The target is the glutathione transferase FosA from Actinomycetes: MPIQFDHTIVGCTDKRVSAEFWADILGLEVGAPVGHFIPIRAENGVTFDFADVPPDIPTGIQPQHYAFLVSEAEFDAAYEKIERYRITYWADPRGQHEGEINHNDGGRGIYFQDPNGHYMELITVPYGGWPDRD

The starting binder is an antibody Fv: VH: EVQLVQSGAEVKKPGSSVKVSCKASGYTSEFTIPHWVRQAPGQGLEWIGEIDAKFPFIKYNQKFKDRATLTVDKSTSTAYMELSSLRSEDTAVYYCAREFPGKDQPDMAVWGQGTLVTVSS VL: DIQMTQSPSSVSASVGDRVTITCKASQSISKSVAWYQQKPGKSPKLLIYKASNLQSGVPSRFSDSGSGTDFTLTISSLQPEDFATYFCQQMSQNTATFGGGTKVEIK

Backbone model:
Amino acid sequence: MPIQFDHTIVGCTDKRVSAEFWADILGLEVGAPVGHFIPIRAENGVTFDFADVPPDIPTGIQPQHYAFLVSEAEFDAAYEKIERYRITYWADPRGQHEGEINHNDGGRGIYFQDPNGHYMELITVPYGGWPDRD
Amino acid sequence: EVQLVQSGAEVKKPGSSVKVSCKASGYTSEFTIPHWVRQAPGQGLEWIGEIDAKFPFIKYNQKFKDRATLTVDKSTSTAYMELSSLRSEDTAVYYCAREFPGKDQPDMAVWGQGTLVTVSS
Amino acid sequence: DIQMTQSPSSVSASVGDRVTITCKASQSISKSVAWYQQKPGKSPKLLIYKASNLQSGVPSRFSDSGSGTDFTLTISSLQPEDFATYFCQQMSQNTATFGGGTKVEIK
């Protein structure tokens, strides 16, 4: 059996709000609570487990980067919500092209932040990834 | 129909703070963006900031970002604007307004009645 | 931030006149501007939003045009209730900016 990415934990200021935000943007459902986690599941089976970071943790929430491959229709739906919520977005990961989307690899791409400061990226065409792939 | 009712007029001393409230009635949607705009006597409109009522995204006019604090109480449908370190030039009518977000929806379609804040010694 | 320069600052006009108010953005904007009317002692009232969308109850004598940096509000035939101050407003991702206003007065 090949190695598969099964799940990850997303640190939050408010796990319910964070899970609802991600699910709303991505067109996913918020799952029933499992212990201290509120899960959402991507269509490829990967689970995101949202968990509160206690306010007394010295490092706070360390921003992470999450990229999602979405259909053109899913991109349109998410883009409408990003505009509706007045979320700042960029065409690039360094924040140099604010209020723009990119067309890398013949698709569309967008960068924005969730309520915790985590970076979210949506792409409609996977880019090459690892060099020298067959 | 949505109506916005703001707290009453205030007289403040320099260096103090003011917190203006804006309660929405007739409104049930989570999808609004409260805005705050002020108008000094005889002057134009000046945007202070906005706050997403559903998710905690807050944007400030850079002029006010160090002194203004925007909050929302979802349980009472009330938005708040607090301005600290008041100066005489902060004397103005402070308006709340609601943006109805959406591709073809109005920007600031509904406005409160305004709250006069007078800053004097 | 995007600056909105509104002109003229005032205009004297008679009932029936055509009135044109302009706003110029300091840089190109992808969205159109909104237009507001304000009468003395009253809150601003939205007239036009997102390129020629008249707010409900706004008379058809109000119209706008423009794109990029140059925008206009036109009142095709001024009525007694139109004597007021008018503001344009742009909204970027991170800021909203109003023009300085145009006072429309009885000649």

Residues are numbered sequentially along each chain, not by an antibody scheme. Every structure here is computed, and every statement about binding rests on a prediction rather than a measurement.

The site centres on a loop carrying target Arg86. Heavy-chain Glu50 and Glu99 form salt bridges with this arginine, heavy-chain Ile33 and light-chain Met91 lie against it, and heavy-chain Lys59 and light-chain Ser92 add hydrogen bonds. To one side, heavy-chain Phe55, Pro56 and Phe57 cover a largely hydrophobic patch that includes target Val17, Phe21, Tyr85, Ile87 and Pro115. To the other, light-chain Gln93 and Asn94 meet target Thr88, Tyr89 and Glu98.

Each step is compared with the parent sequence, the best design up to that point.

## Step 1: Four mutations across both chains

The heavy chain receives tyrosine in place of Phe31, tryptophan in place of Phe57 and alanine in place of Gly102, along with aspartate in place of light-chain Lys31. Together they are predicted to diminish binding greatly.

In the parent sequence, heavy-chain Phe31 rests on target Tyr85 and heavy-chain Phe57 covers the hydrophobic patch, while the other two residues make no lasting contact. Larger rings may fit poorly, but the variant cannot be placed reliably, and no single mutation can be blamed.

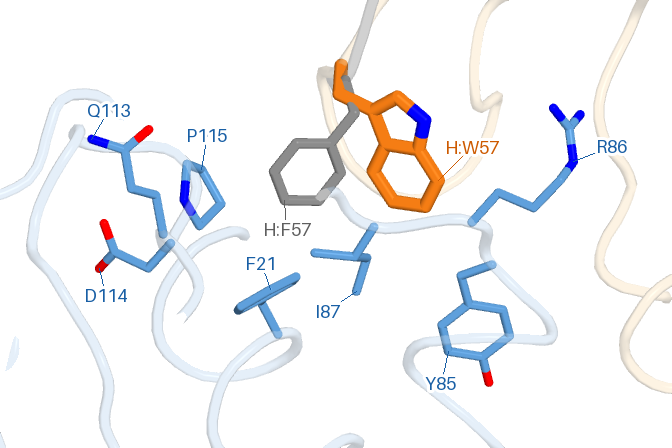
Tryptophan (new, orange) in place of heavy-chain Phe57 (old, gray), with target residues including Phe21, Ile87 and Pro115 in blue. These views use one predicted model apiece and draw its polar contacts as dashes; the discussion ignores those that don't recur across predictions.

## Step 2: Light-chain Gln93

Valine in place of light-chain Gln93 is predicted to boost binding, and it enters the parent sequence.

Glutamine touched target Tyr89 and Glu98, whereas valine keeps only the tyrosine. A compact hydrophobic group may suit that ring better. Elsewhere, heavy-chain Ile33 gains contact with target Tyr85 and heavy-chain Glu99 loses its salt bridge, so the effect may not be purely local.

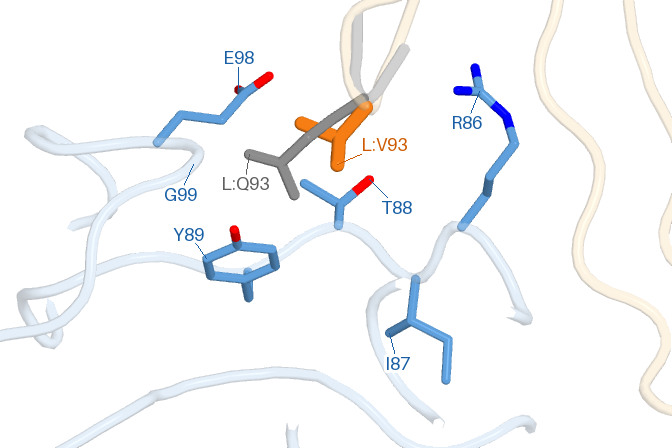
Valine in place of light-chain Gln93, near target Thr88, Tyr89 and Glu98.

## Step 3: Light-chain Val93

Glycine in place of light-chain Val93 is expected to hurt badly, so valine stays.

No dependable complex emerges. Glycine has no side chain to lay against target Tyr89 and also loosens the backbone, and either could account for the loss.

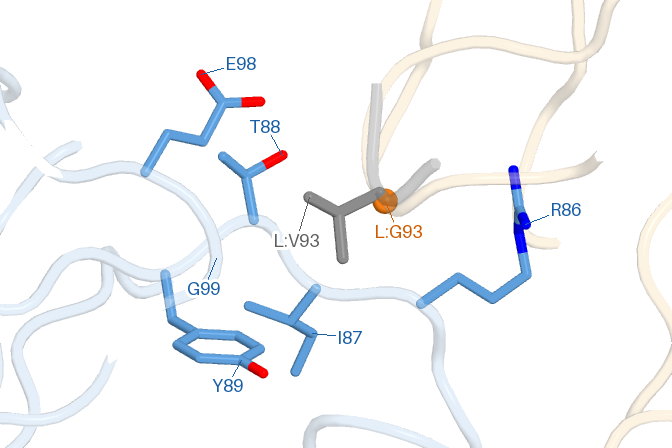
Glycine in place of light-chain Val93, near target Tyr89 and Glu98.

## Step 4: Heavy-chain Ile33

With tyrosine in place of heavy-chain Ile33, binding is predicted to diminish sharply.

Isoleucine, which is retained, fits against target Tyr85 and Arg86. A long, rigid ring probably crowds this central spot, although the variant's placement is too uncertain to show it.

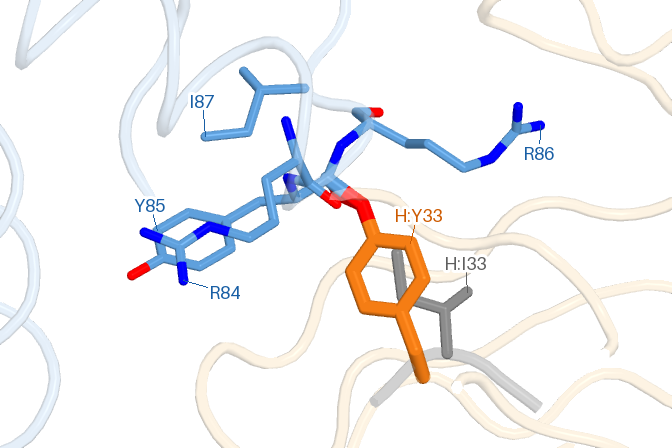
Tyrosine in place of heavy-chain Ile33, beside target Tyr85 and Arg86.

## Step 5: Heavy-chain Glu50

Glutamine in place of heavy-chain Glu50 is expected to hurt severely and is dropped.

Glutamate both lies against target Arg86 and pairs with its positive charge. Glutamine has nearly the same shape but is neutral, and the antibody no longer settles into a clear position. This suggests that the charge is what matters.

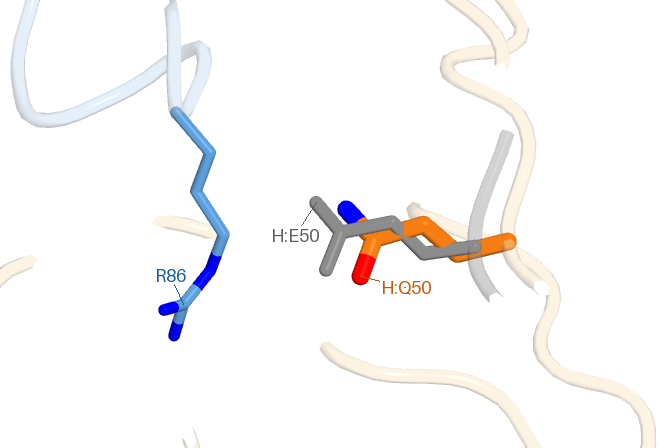
Glutamine in place of heavy-chain Glu50, beside target Arg86.

## Step 6: Light-chain Asn94

Histidine in place of light-chain Asn94 is predicted to diminish binding, leaving the parent sequence as it was.

Asparagine forms hydrogen bonds with target Thr88 and Glu98. Histidine touches both but bonds only to the glutamate. Its bulky ring may be awkward to accommodate here, though the contacts alone do not establish the cause.

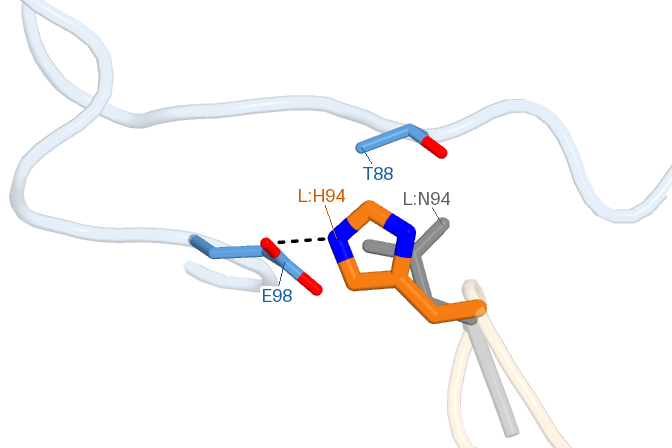
Histidine in place of light-chain Asn94, with target Thr88 and Glu98.

## Step 7: Four mutations in three loops

This step puts histidine in place of heavy-chain Phe31, lysine in place of heavy-chain Asp52, tryptophan in place of heavy-chain Phe57 and alanine in place of light-chain Val93. The combination is expected to hurt greatly.

The antibody shifts on the target. The histidine adds a hydrogen bond to target Arg84, the tryptophan keeps its predecessor's partners, and the alanine trades target Tyr89 for Thr88 and Trp90. The new lysine grazes target Arg86, a like charge, and heavy-chain Lys59 loses its bond to that residue's backbone. Disturbance around the arginine is a plausible cause, but the mutations cannot be separated.

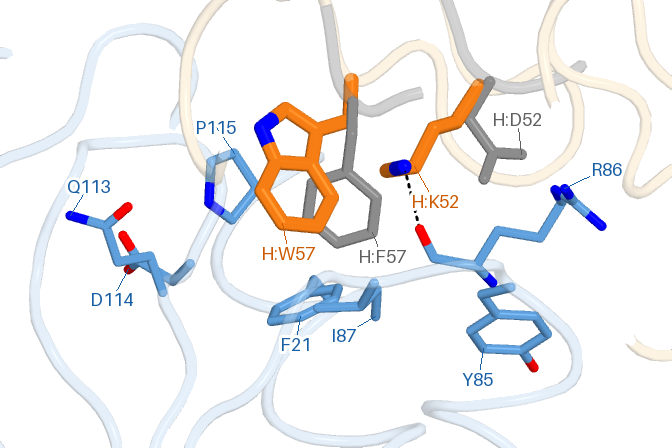
Tryptophan in place of heavy-chain Phe57 and lysine in place of heavy-chain Asp52, near target Phe21, Tyr85 and Arg86, with the old binder overlaid on the new pose.

## Step 8: Light-chain Asn94

Isoleucine in place of light-chain Asn94 leaves predicted binding essentially unchanged and is not adopted.

Both hydrogen bonds disappear, and isoleucine simply leans on target Glu98. Exposed hydrogen bonds compete with water, so these two may be worth little, or the new packing may offset their loss.

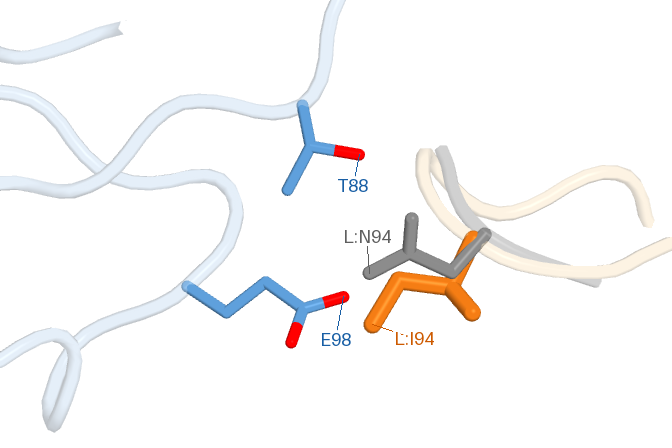
Isoleucine in place of light-chain Asn94, with target Thr88 and Glu98.

## Step 9: Four mutations around the centre

The heavy chain takes methionine in place of Asp52, proline in place of Phe55 and serine in place of Asp107, with alanine in place of light-chain Ser92. Binding is predicted to diminish steeply, and the set is discarded.

Heavy-chain Phe55 had covered target Glu20, Phe21 and Tyr85. The two aspartates only brushed the target, and light-chain Ser92 bonded through its backbone. Losing the aromatic ring is therefore a natural suspect, but there is no trustworthy structure to check.

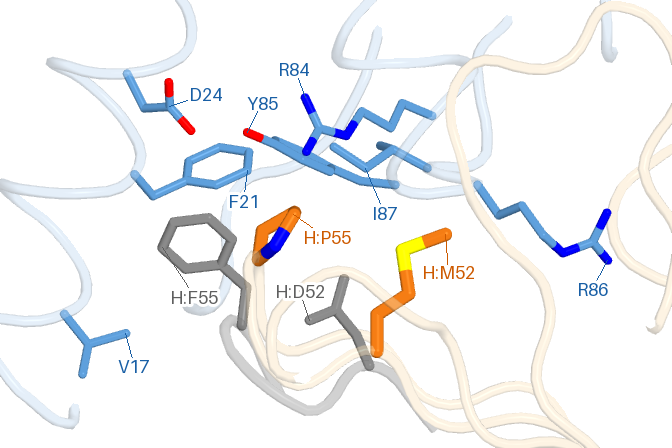
Proline in place of heavy-chain Phe55 and methionine in place of heavy-chain Asp52, overlaid on the earlier pose near target Phe21 and Tyr85.

## Step 10: Two mutations on each chain

Leucine in place of heavy-chain Phe31 and glutamine in place of heavy-chain Phe57 come with serines in place of light-chain Met91 and Asn94. This set is expected to hurt a great deal and is not kept.

The model finds no convincing arrangement. The mutations remove aromatic rings from target Tyr85 and the hydrophobic patch, and a methionine from beside target Arg86, so the combined loss of packing may be responsible.

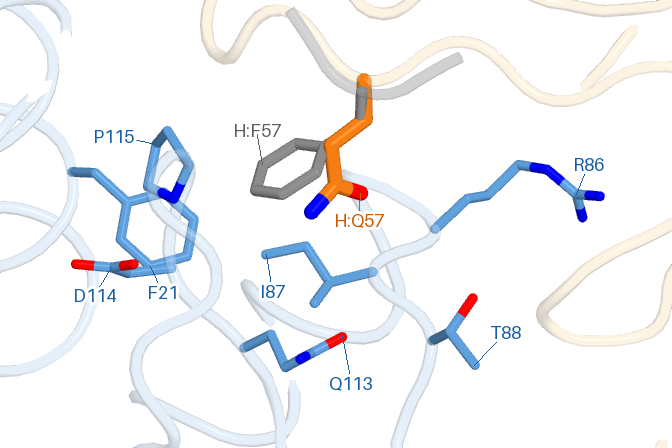
Glutamine in place of heavy-chain Phe57, near target Phe21, Ile87 and Pro115.

## Step 11: Light-chain Asn94

On its own, serine in place of light-chain Asn94 is expected to help, and it joins the parent sequence.

Serine keeps the hydrogen bond to target Glu98 and lets go of target Thr88. Neighbouring light-chain Val93 now bonds to that threonine through its backbone and reaches target Gly99. A smaller side chain may let the loop settle closer, which histidine and isoleucine would not allow. The same mutation was present in step 10, showing how a group can hide a useful change.

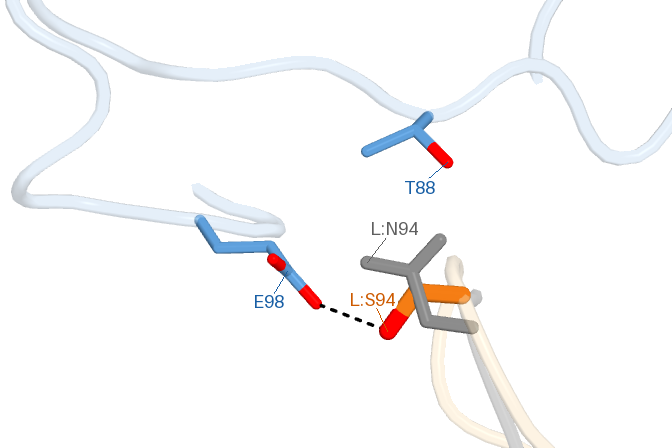
Serine in place of light-chain Asn94, with target Thr88 and Glu98.

## Step 12: Light-chain Lys31

Aspartate in place of light-chain Lys31 is predicted to diminish binding, so lysine remains.

Although it had no stable partner at the start, this lysine now forms a salt bridge with target Glu83 and a hydrogen bond with target Tyr89. Aspartate makes neither, probably because it is short and shares the glutamate's charge.

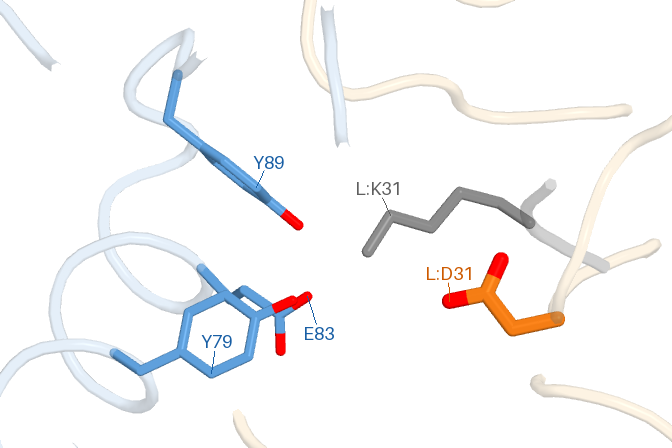
Aspartate in place of light-chain Lys31, with target Tyr79, Glu83 and Tyr89.

## Step 13: Four charged positions

The heavy chain gets aspartate in place of Glu50, leucine in place of Asp52 and histidine in place of Lys59, alongside leucine in place of light-chain Lys31. The expected effect is neutral, and the parent sequence stands.

Heavy-chain Asp50 preserves the salt bridge to target Arg86, heavy-chain Leu52 presses on target Tyr85, and heavy-chain His59 adds a hydrogen bond to target Thr88. However, the contacts of light-chain Lys31 vanish, and heavy-chain Pro56 leaves target Val17 and Pro115. Gains and losses may cancel.

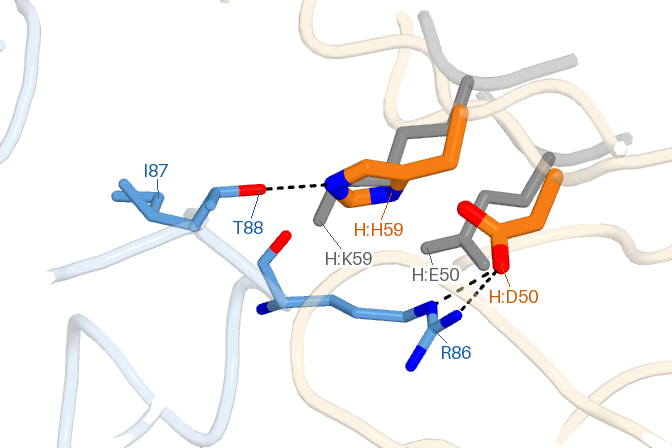
Histidine in place of heavy-chain Lys59 and aspartate in place of heavy-chain Glu50, near target Arg86, Ile87 and Thr88.

## Step 14: Four heavy-chain mutations

The heavy chain receives leucine in place of Asp52, methionine in place of Glu99, threonine in place of Pro101 and aspartate in place of Gly102. These are predicted to boost binding, and all four are carried forward.

The old residues made little or no contact in the parent sequence. Now leucine rests on target Tyr85 and methionine on target Arg86. Threonine touches target Arg84 and Tyr85, bonding to the former through its backbone, while aspartate only skims that arginine. Fuller coverage of this stretch probably helps, though no one mutation can take the credit.

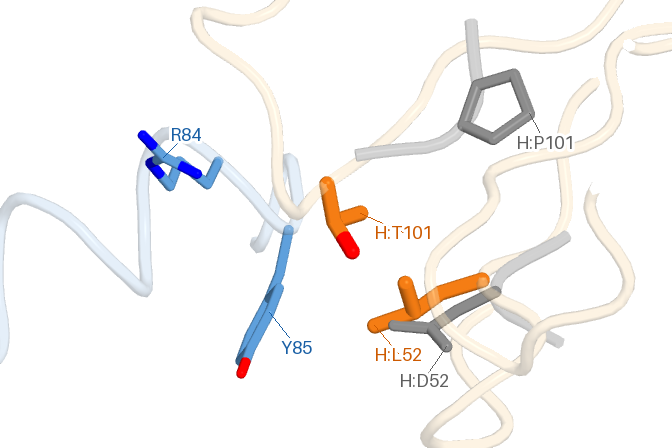
Threonine in place of heavy-chain Pro101 and leucine in place of heavy-chain Asp52, by target Arg84 and Tyr85, with the old binder overlaid on the new pose.

## Step 15: Heavy-chain Lys54

Arginine in place of heavy-chain Lys54 is expected to make little difference and is not retained.

The lysine paired with target Asp24 at the start but no longer does so steadily. Arginine restores that salt bridge, while heavy-chain Thr101 loses its packing against target Arg84. The changes may offset each other, or the bridge may simply add little.

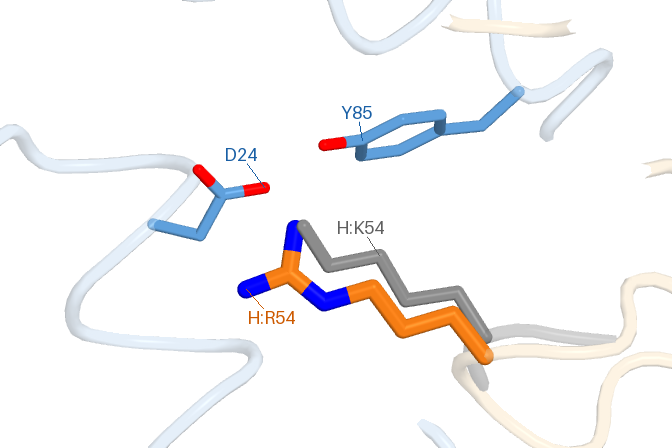
Arginine in place of heavy-chain Lys54, with target Asp24 and Tyr85.

## What the predictions favor

The best design comes from step 14 and is predicted to bind far better than the start: VH: EVQLVQSGAEVKKPGSSVKVSCKASGYTSEFTIPHWVRQAPGQGLEWIGEILAKFPFIKYNQKFKDRATLTVDKSTSTAYMELSSLRSEDTAVYYCARMFTDKDQPDMAVWGQGTLVTVSS VL: DIQMTQSPSSVSASVGDRVTITCKASQSISKSVAWYQQKPGKSPKLLIYKASNLQSGVPSRFSDSGSGTDFTLTISSLQPEDFATYFCQQMSVSTATFGGGTKVEIK

It carries light-chain Val93 and Ser94 with heavy-chain Leu52, Met99, Thr101 and Asp102, and its interface is modelled with confidence.

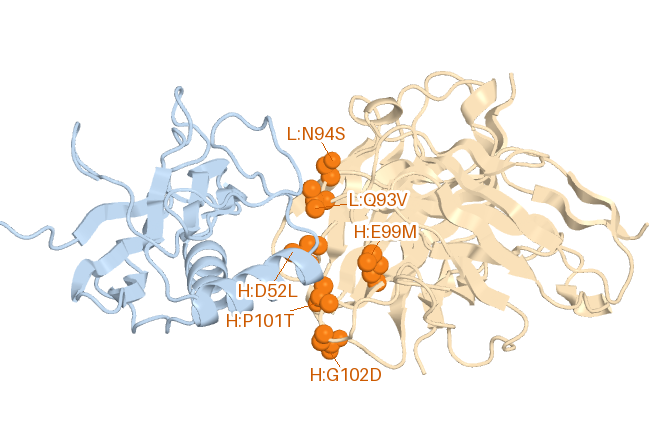
The final complex, with the target in pale blue, the binder in pale orange and side chains that differ from the start as orange spheres.

The predictions favor enclosing target Arg86 with a negative charge at heavy-chain position 50 and nonaromatic hydrophobic side chains at heavy-chain positions 33 and 99 and light-chain position 91. Heavy-chain Phe55, Pro56 and Phe57 cover the hydrophobic patch, and heavy-chain Leu52 and Thr101 extend the packing over target Tyr85, although none of these five is tested alone. On the light chain, the preferred residues are a compact hydrophobic one at 93, a small polar one at 94, and a lysine at 31 facing target Glu83.

The changes to avoid are neutralizing heavy-chain Glu50, putting a large ring at heavy-chain position 33 or light-chain position 94, removing the side chain of light-chain Val93, and reversing the charge of light-chain Lys31. Every set that replaces heavy-chain Phe55 or Phe57 is also predicted to diminish binding greatly, so keeping both is the cautious choice.